# Edits to a minibinder against the toxin RelE

The target is the addiction module toxin RelE from Alteromonadales.

Target sequence: MTEKLKNKHVGTHFTVEHCDKAIDSFEDALVSVSPHKKKKTVTNAIIQLIDRLANGKRMSKENFPQEGNLPQGKGKFNAFKKIPVRAYCWLSTKHPNTYFISHYTYKDKQKLDKRDIDKVHANWNSKEK

Starting binder sequence: DKELKRLIKEARPQVREYIKEMRATGGSKADFMAKVHNLADSMGMMPFDLYMGLEKEIRAAQQ

The predicted pose of the binder on its target:
Amino acid sequence: MTEKLKNKHVGTHFTVEHCDKAIDSFEDALVSVSPHKKKKTVTNAIIQLIDRLANGKRMSKENFPQEGNLPQGKGKFNAFKKIPVRAYCWLSTKHPNTYFISHYTYKDKQKLDKRDIDKVHANWNSKEK
Amino acid sequence: DKELKRLIKEARPQVREYIKEMRATGGSKADFMAKVHNLADSMGMMPFDLYMGLEKEIRAAQQ
Repeated sequence: MTEKLKNKHVGTHFTVEHCDKAIDSFEDALVSVSPHKKKKTVTNAIIQLIDRLANGKRMSKENFPQEGNLPQGKGKFNAFKKIPVRAYCWLSTKHPNTYFISHYTYKDKQKLDKRDIDKVHANWNSKEK
Repeated sequence: DKELKRLIKEARPQVREYIKEMRATGGSKADFMAKVHNLADSMGMMPFDLYMGLEKEIRAAQQ
């Protein structure tokens, strides 16, 4: 599964790059996806969303909502909201034309978890400081 | 989307002022991008939408 999801996607408008262990977190989130063959469908959907983002295709607020605050008043991060597996990402301030994917979770949760916020903040600090 | 186009049109002068400020003071590109993020947030836009709406100017400013 993780071998199909590239660490870095270069598109016409953005590079979409996974933070450390983000692909591992994708594998962990897929454990919750049933039946087993749906895991491939979810993976393909994630790849398509990453490609849309990298190529500057329109992203709706319903499918790409803003979630929580980035550190130091540096704006907000987004989620891919409509897939069974949720990804958290932000537009880099330091790296030109780059979106970072912090990590993935299973979408069962309706609210943003503090653990997800902490992960985003840790990864943001690693990439943006 | 008519509302998004209106917001981008409203944002353009302010983004141009941020670019002028950065060039005049030698300010960092990261600080400029932080101002772009904050402007989008204050106007209820995603940074994605503001970036794409003013892409040529923002990309040139990051070069």

All structures and binding outcomes here are computer predictions, and none comes from a measurement.

1. The binder's Phe48, in helix 3, rests against the target's Phe14, Leu53, Gly56, Lys57, Met59 and Tyr99. How does F48L compare with the starting design, the first reference?

Result: The mutant is a poorer predicted binder. Leucine keeps most of the hydrophobic partners and reaches the target's Phe64, but loses Gly56 and Lys57. It probably covers this broad pocket less fully than a flat ring does.

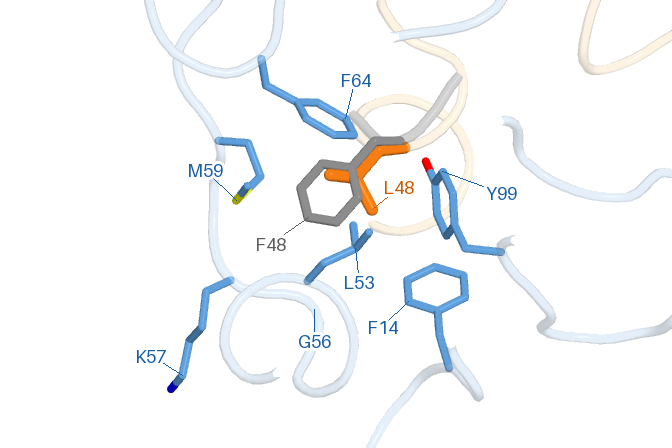
F48L, with the old side chain in gray, the new one in orange and target residues, including Phe14, Leu53, Met59 and Tyr99, in blue. These views use one predicted model apiece and draw its polar contacts as dashes; some don't hold up in repeat predictions, and the text doesn't count them.

2. One turn along the helix, the binder's Met52 lies against the target's His13, Phe14 and Gly56. What does M52F do?

Result: It gives a much poorer predicted binder. The mutant cannot be placed on the target with confidence, so its contacts are unknown. A rigid ring may not fit where flexible methionine does.

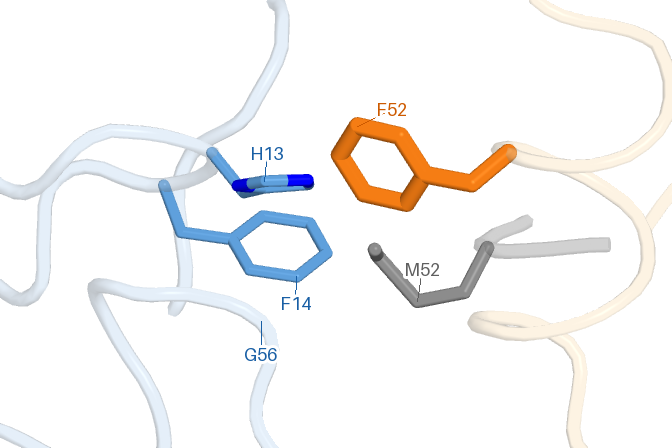
M52F with the target's His13, Phe14 and Gly56.

3. Gly44, in the binder's loop between helices 2 and 3, only grazes the target's Lys61. What follows from G44K?

Result: Predicted binding is about the same, and the reference stays. The lysine finds no lasting partner on the target, which may explain why its length and charge matter little.

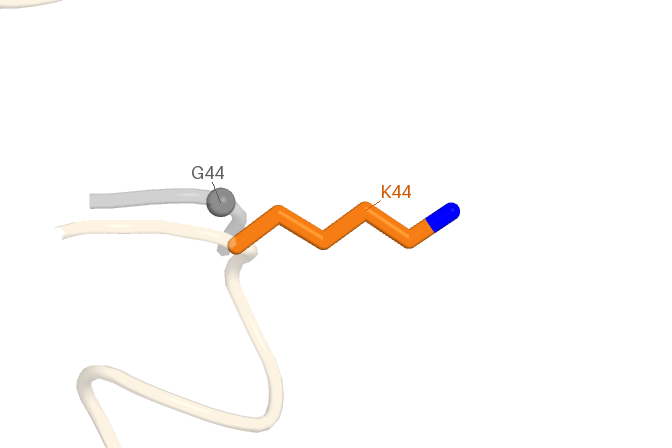
G44K, with no target residue near enough to be drawn.

4. The binder's Tyr51, in helix 3, touches the target's Phe14 and Leu91 and hydrogen-bonds to Asn97. How does Y51F fare?

Result: This edit makes a poorer predicted binder. The ring still meets Phe14 and Leu91, but without the hydroxyl the bond to Asn97 is gone. That polar link seems to contribute, although some contacts elsewhere also disappear.

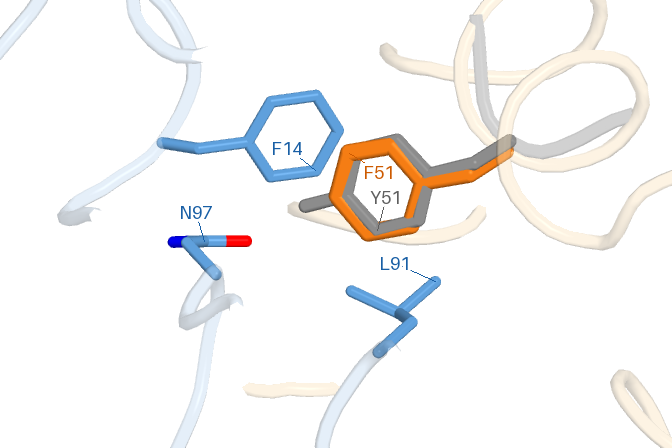
Y51F beside the target's Phe14, Leu91 and Asn97.

5. What happens when F48M replaces the binder's ring in the pocket lined by the target's Phe14, Leu53, Met59 and Tyr99?

Result: The mutant is a far poorer predicted binder. Methionine keeps the other contacts but misses Tyr99, and the binder's His37 and Tyr51 lose their hold on the target's Leu91. With leucine also falling short, the pocket appears to favor aromatic shape over hydrophobicity alone.

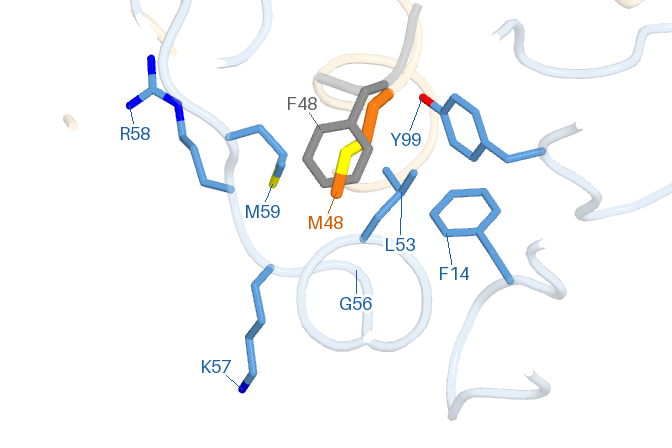
F48M among target residues including Phe14, Leu53, Met59 and Tyr99.

6. In helix 2, the binder's His37 hydrogen-bonds to the backbone of the target's Lys74 and Leu91 and presses against Leu91 and Thr93. What is the effect of H37L?

Result: A better predicted binder emerges, and it becomes the reference. Leucine gives up the hydrogen bonds while staying against Leu91 and Thr93. A polar group must shed water to enter an interface, and histidine's bonds may not have repaid that cost.

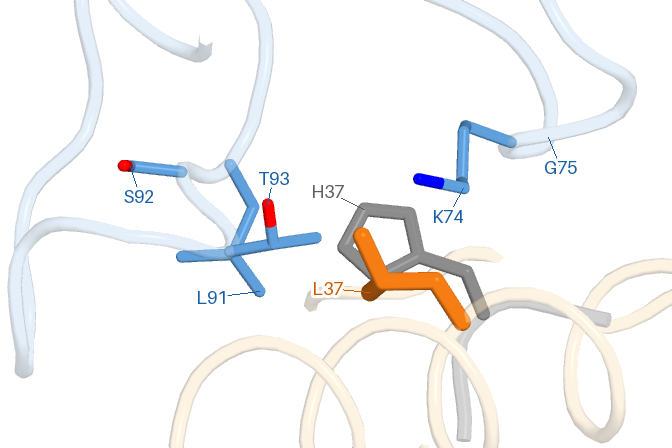
H37L with the target's Lys74, Gly75, Leu91 and Thr93.

7. The binder's Met33, also in helix 2, leans on the target's Thr93. How does M33T compare with the reference?

Result: It is a much poorer predicted binder. Threonine still touches Thr93, but the binder's Leu37 no longer does, and the bond from its Tyr51 to the target's Asn97 is lost. A short, β-branched residue may support the helix less well and shift how it sits.

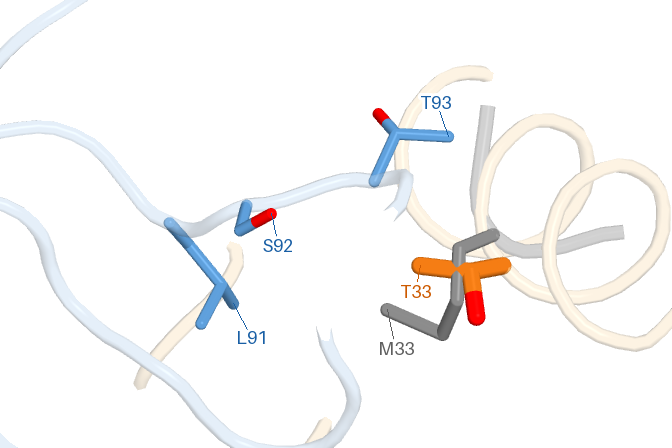
M33T near the target's Leu91, Ser92 and Thr93.

8. Pro47, at the start of the binder's helix 3, contacts the target's Leu91. What comes of P47L?

Result: The outcome is a far poorer predicted binder. Leucine keeps the Leu91 contact and, unlike proline, has a backbone NH available; its backbone now bonds to the target's Gln66. However, the binder's Leu37 loses Leu91. A bulky nonpolar group may be ill suited to this partly polar spot.

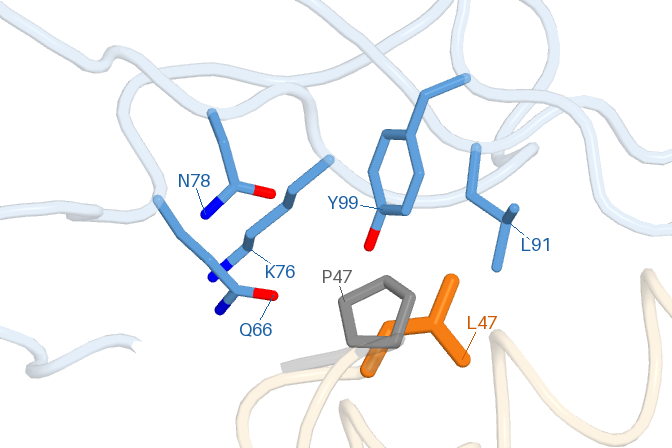
P47L with the target's Gln66, Lys76, Asn78, Leu91 and Tyr99.

9. How does P47Q, another replacement for the binder's proline against the target's Leu91, turn out?

Result: This mutant is a better predicted binder and takes over as the reference, carrying H37L and P47Q. Gln47 makes the backbone bond to the target's Gln66, lies against Gln66 and Lys76, and hydrogen-bonds to the backbone of Lys76. Leucine also bonded to Gln66, so the amide side chain is the likelier source of the gain. Nearby, the binder's Asp31 gains a salt bridge to the target's Lys74, and its Leu37 trades Leu91 and Thr93 for Gly75.

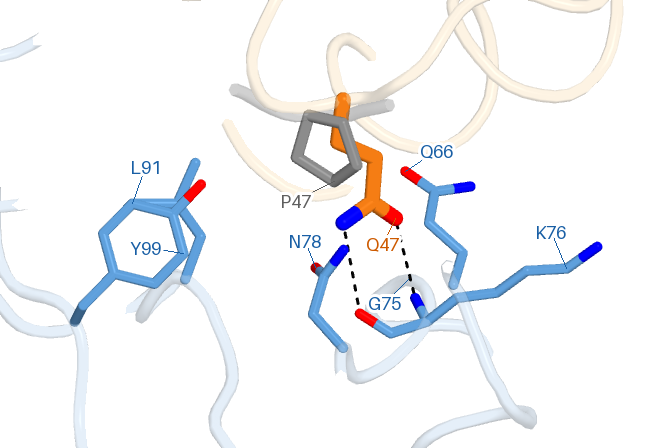
P47Q with target residues including Gln66, Gly75, Lys76 and Leu91.

10. The binder's Leu37 now sits against the target's Gly75. What does L37Q do?

Result: The edit yields a much poorer predicted binder. Glutamine bonds to the backbone of the target's Leu91 but leaves Gly75, and the binder's Gln47 loses its packing against Lys76. Histidine and glutamine both make backbone bonds here and both trail leucine, suggesting that nonpolar packing is worth more.

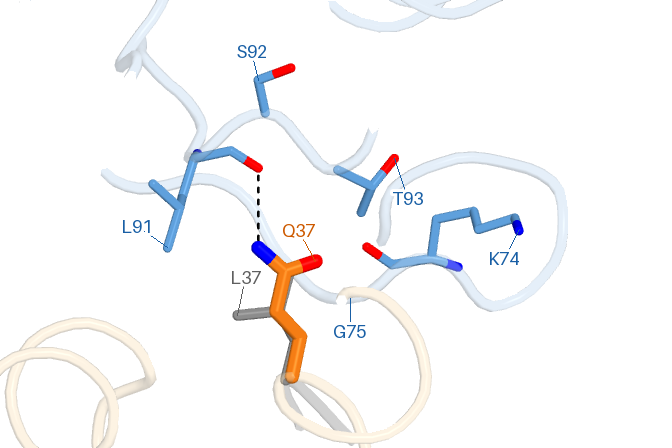
L37Q beside the target's Lys74, Gly75, Leu91 and Thr93.

11. Ala34, in the binder's helix 2, touches the target's Lys74. How does A34R fare?

Result: It makes a far poorer predicted binder. Arginine still touches Lys74 but brings a positive charge close to it. The binder also loses Asp31's salt bridge to Lys74, Leu37's contact with Gly75 and Asn38's bond to the backbone of Gly73. Repulsion and crowding could both contribute.

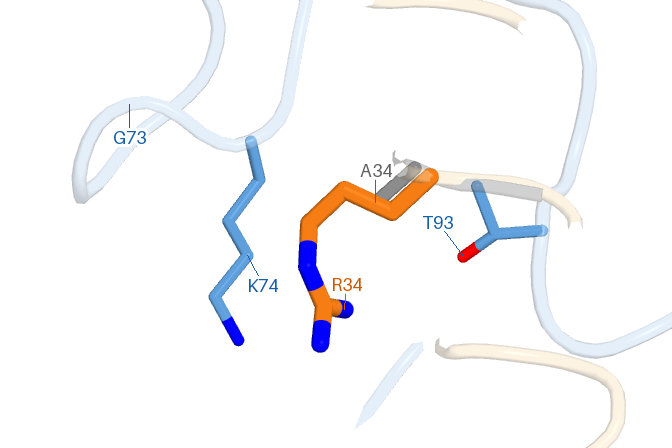
A34R with the target's Gly73, Lys74 and Thr93.

12. What if A34L replaces that same binder alanine beside the target's Lys74?

Result: The mutant is a poorer predicted binder, though the drop is smaller than with arginine. Leucine touches Lys74, yet the binder's Asp31, Leu37 and Asn38 lose the same contacts as before. Size alone therefore seems to disturb the fit against this target loop, with positive charge probably adding to the penalty.

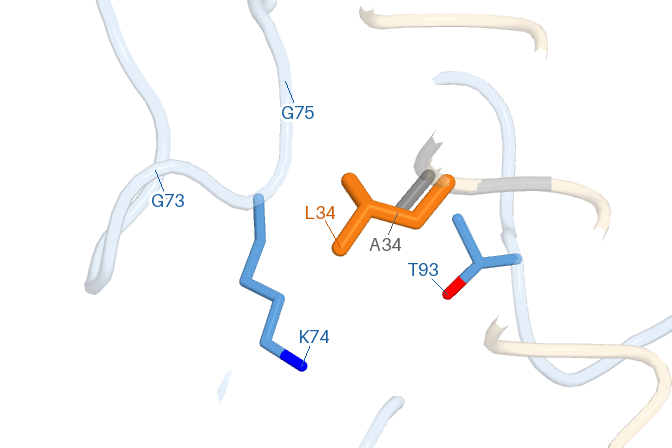
A34L with the target's Gly73, Lys74, Gly75 and Thr93.

13. The binder's Tyr51 still touches the target's Phe14 and Leu91 and bonds to Asn97. What is the effect of Y51R?

Result: The mutant is a comparable predicted binder, so tyrosine stays. Arginine preserves these contacts, offering a hydrocarbon stem for packing and a polar tip for Asn97. Set beside Y51F, this suggests that packing combined with a hydrogen bond matters more than an aromatic ring.

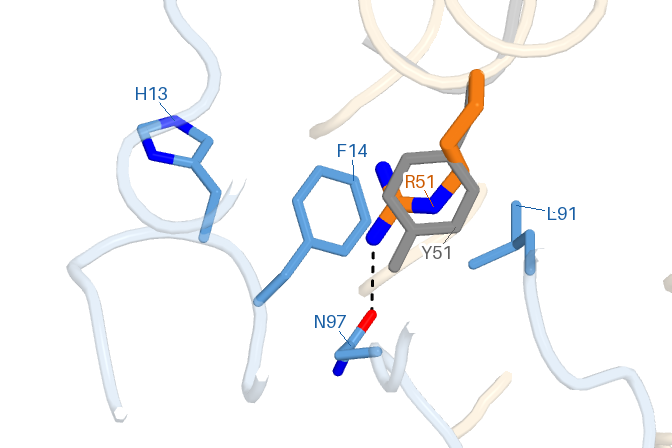
Y51R with the target's His13, Phe14, Leu91 and Asn97.

14. Glu55, in the binder's helix 3, both touches and hydrogen-bonds to the target's His13. What follows from E55S?

Result: Predicted binding hardly changes, and the reference is kept. Serine only brushes His13. The glutamate's bond apparently adds little, perhaps because water can satisfy these groups about as well.

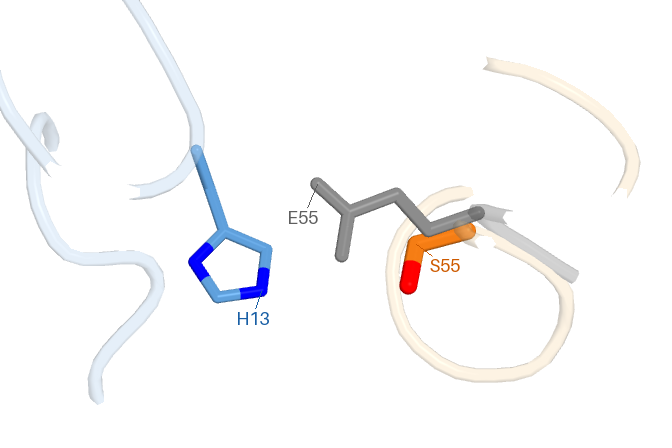
E55S next to the target's His13.

15. The binder's Gln47 lies against the target's Gln66 and Lys76, with hydrogen bonds to both. How does Q47I compare?

Result: A poorer predicted binder comes of it. Isoleucine touches the target's Leu91 instead and makes neither bond, and the binder's Asp31 loses its salt bridge to Lys74. As with proline and leucine, a nonpolar side chain cannot bond to the Lys76 backbone, which probably explains glutamine's advantage.

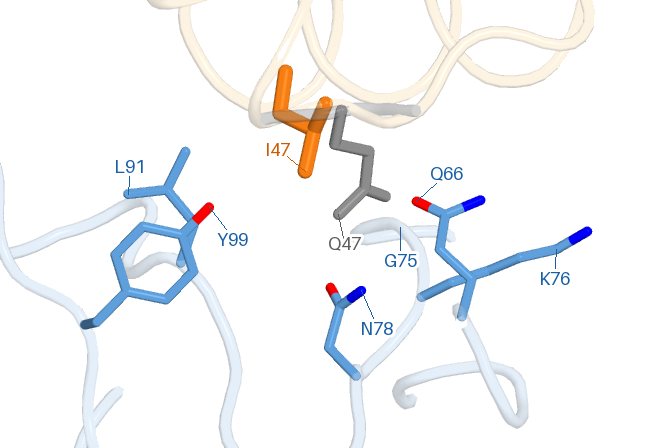
Q47I with target residues including Gln66, Lys76 and Leu91.

16. The binder's Met52 still rests on the target's His13, Phe14 and Gly56. What does M52F do now that the reference carries H37L and P47Q?

Result: Once again the mutant is a much poorer predicted binder. This time it can be placed, and the ring touches His13 and Gly56 but misses Phe14. A similar outcome in both backgrounds supports the idea that this site needs methionine's flexibility.

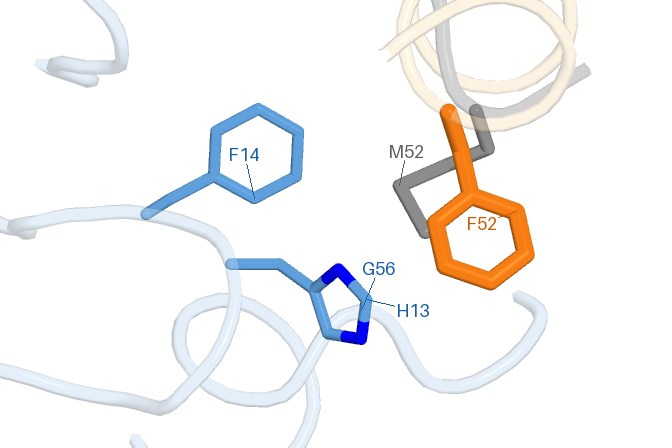
M52F in the later reference, with the target's His13, Phe14 and Gly56.

17. Asp41, in the binder's helix 2, forms a salt bridge with the target's Lys76. What comes of D41S?

Result: The mutant is neither a better nor a poorer predicted binder to any clear degree, and aspartate stays. Serine makes only glancing contact with Lys76. Surface salt bridges often contribute little because water competes for the charges, and this may be such a case.

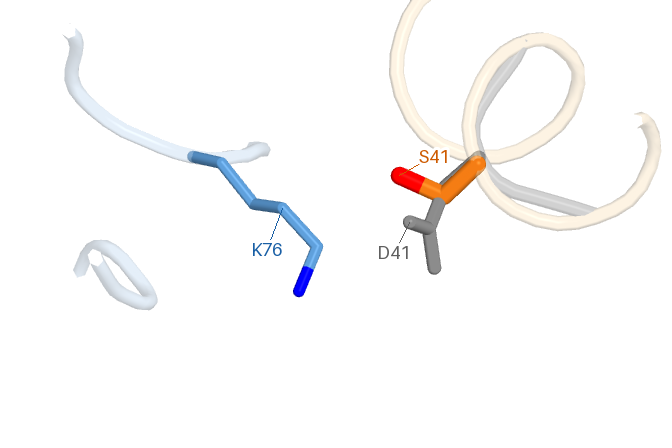
D41S next to the target's Lys76.

The best design overall carries H37L and P47Q. It is a far better predicted binder than the starting design, and its interface is modelled with confidence.

Final binder sequence: DKELKRLIKEARPQVREYIKEMRATGGSKADFMAKVLNLADSMGMMQFDLYMGLEKEIRAAQQ

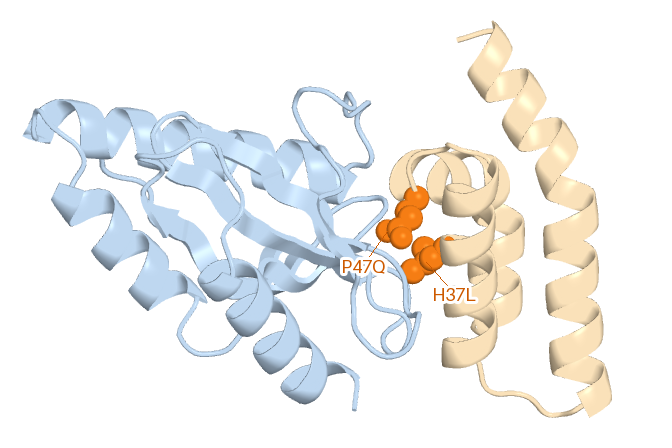
The whole final complex, with the target in pale blue, the binder in pale orange and the side chains that differ from the start as orange spheres.

On the binder's helix 3, the predictions favor an aromatic Phe48 in the target pocket formed by Phe14, Leu53, Met59 and Tyr99, and a flexible Met52 against His13, Phe14 and Gly56. Binder position 51 does best with a side chain that both packs and bonds to the target's Asn97, as tyrosine and arginine do. At binder position 47, glutamine is favored, with its hydrogen bond to the backbone of the target's Lys76.

On the binder's helix 2, the predictions favor Met33 against the target's Thr93, a small Ala34 beside Lys74 and a nonpolar Leu37 against Gly75. Binder positions 41, 44 and 55 each tolerate the replacement tried, so not every salt bridge or hydrogen bond appears to carry weight.

The changes predicted to weaken the binder are threonine at 33, bulk or positive charge at 34, polar residues at 37, branched nonpolar residues at 47, leucine or methionine at 48, and phenylalanine at 51 or 52.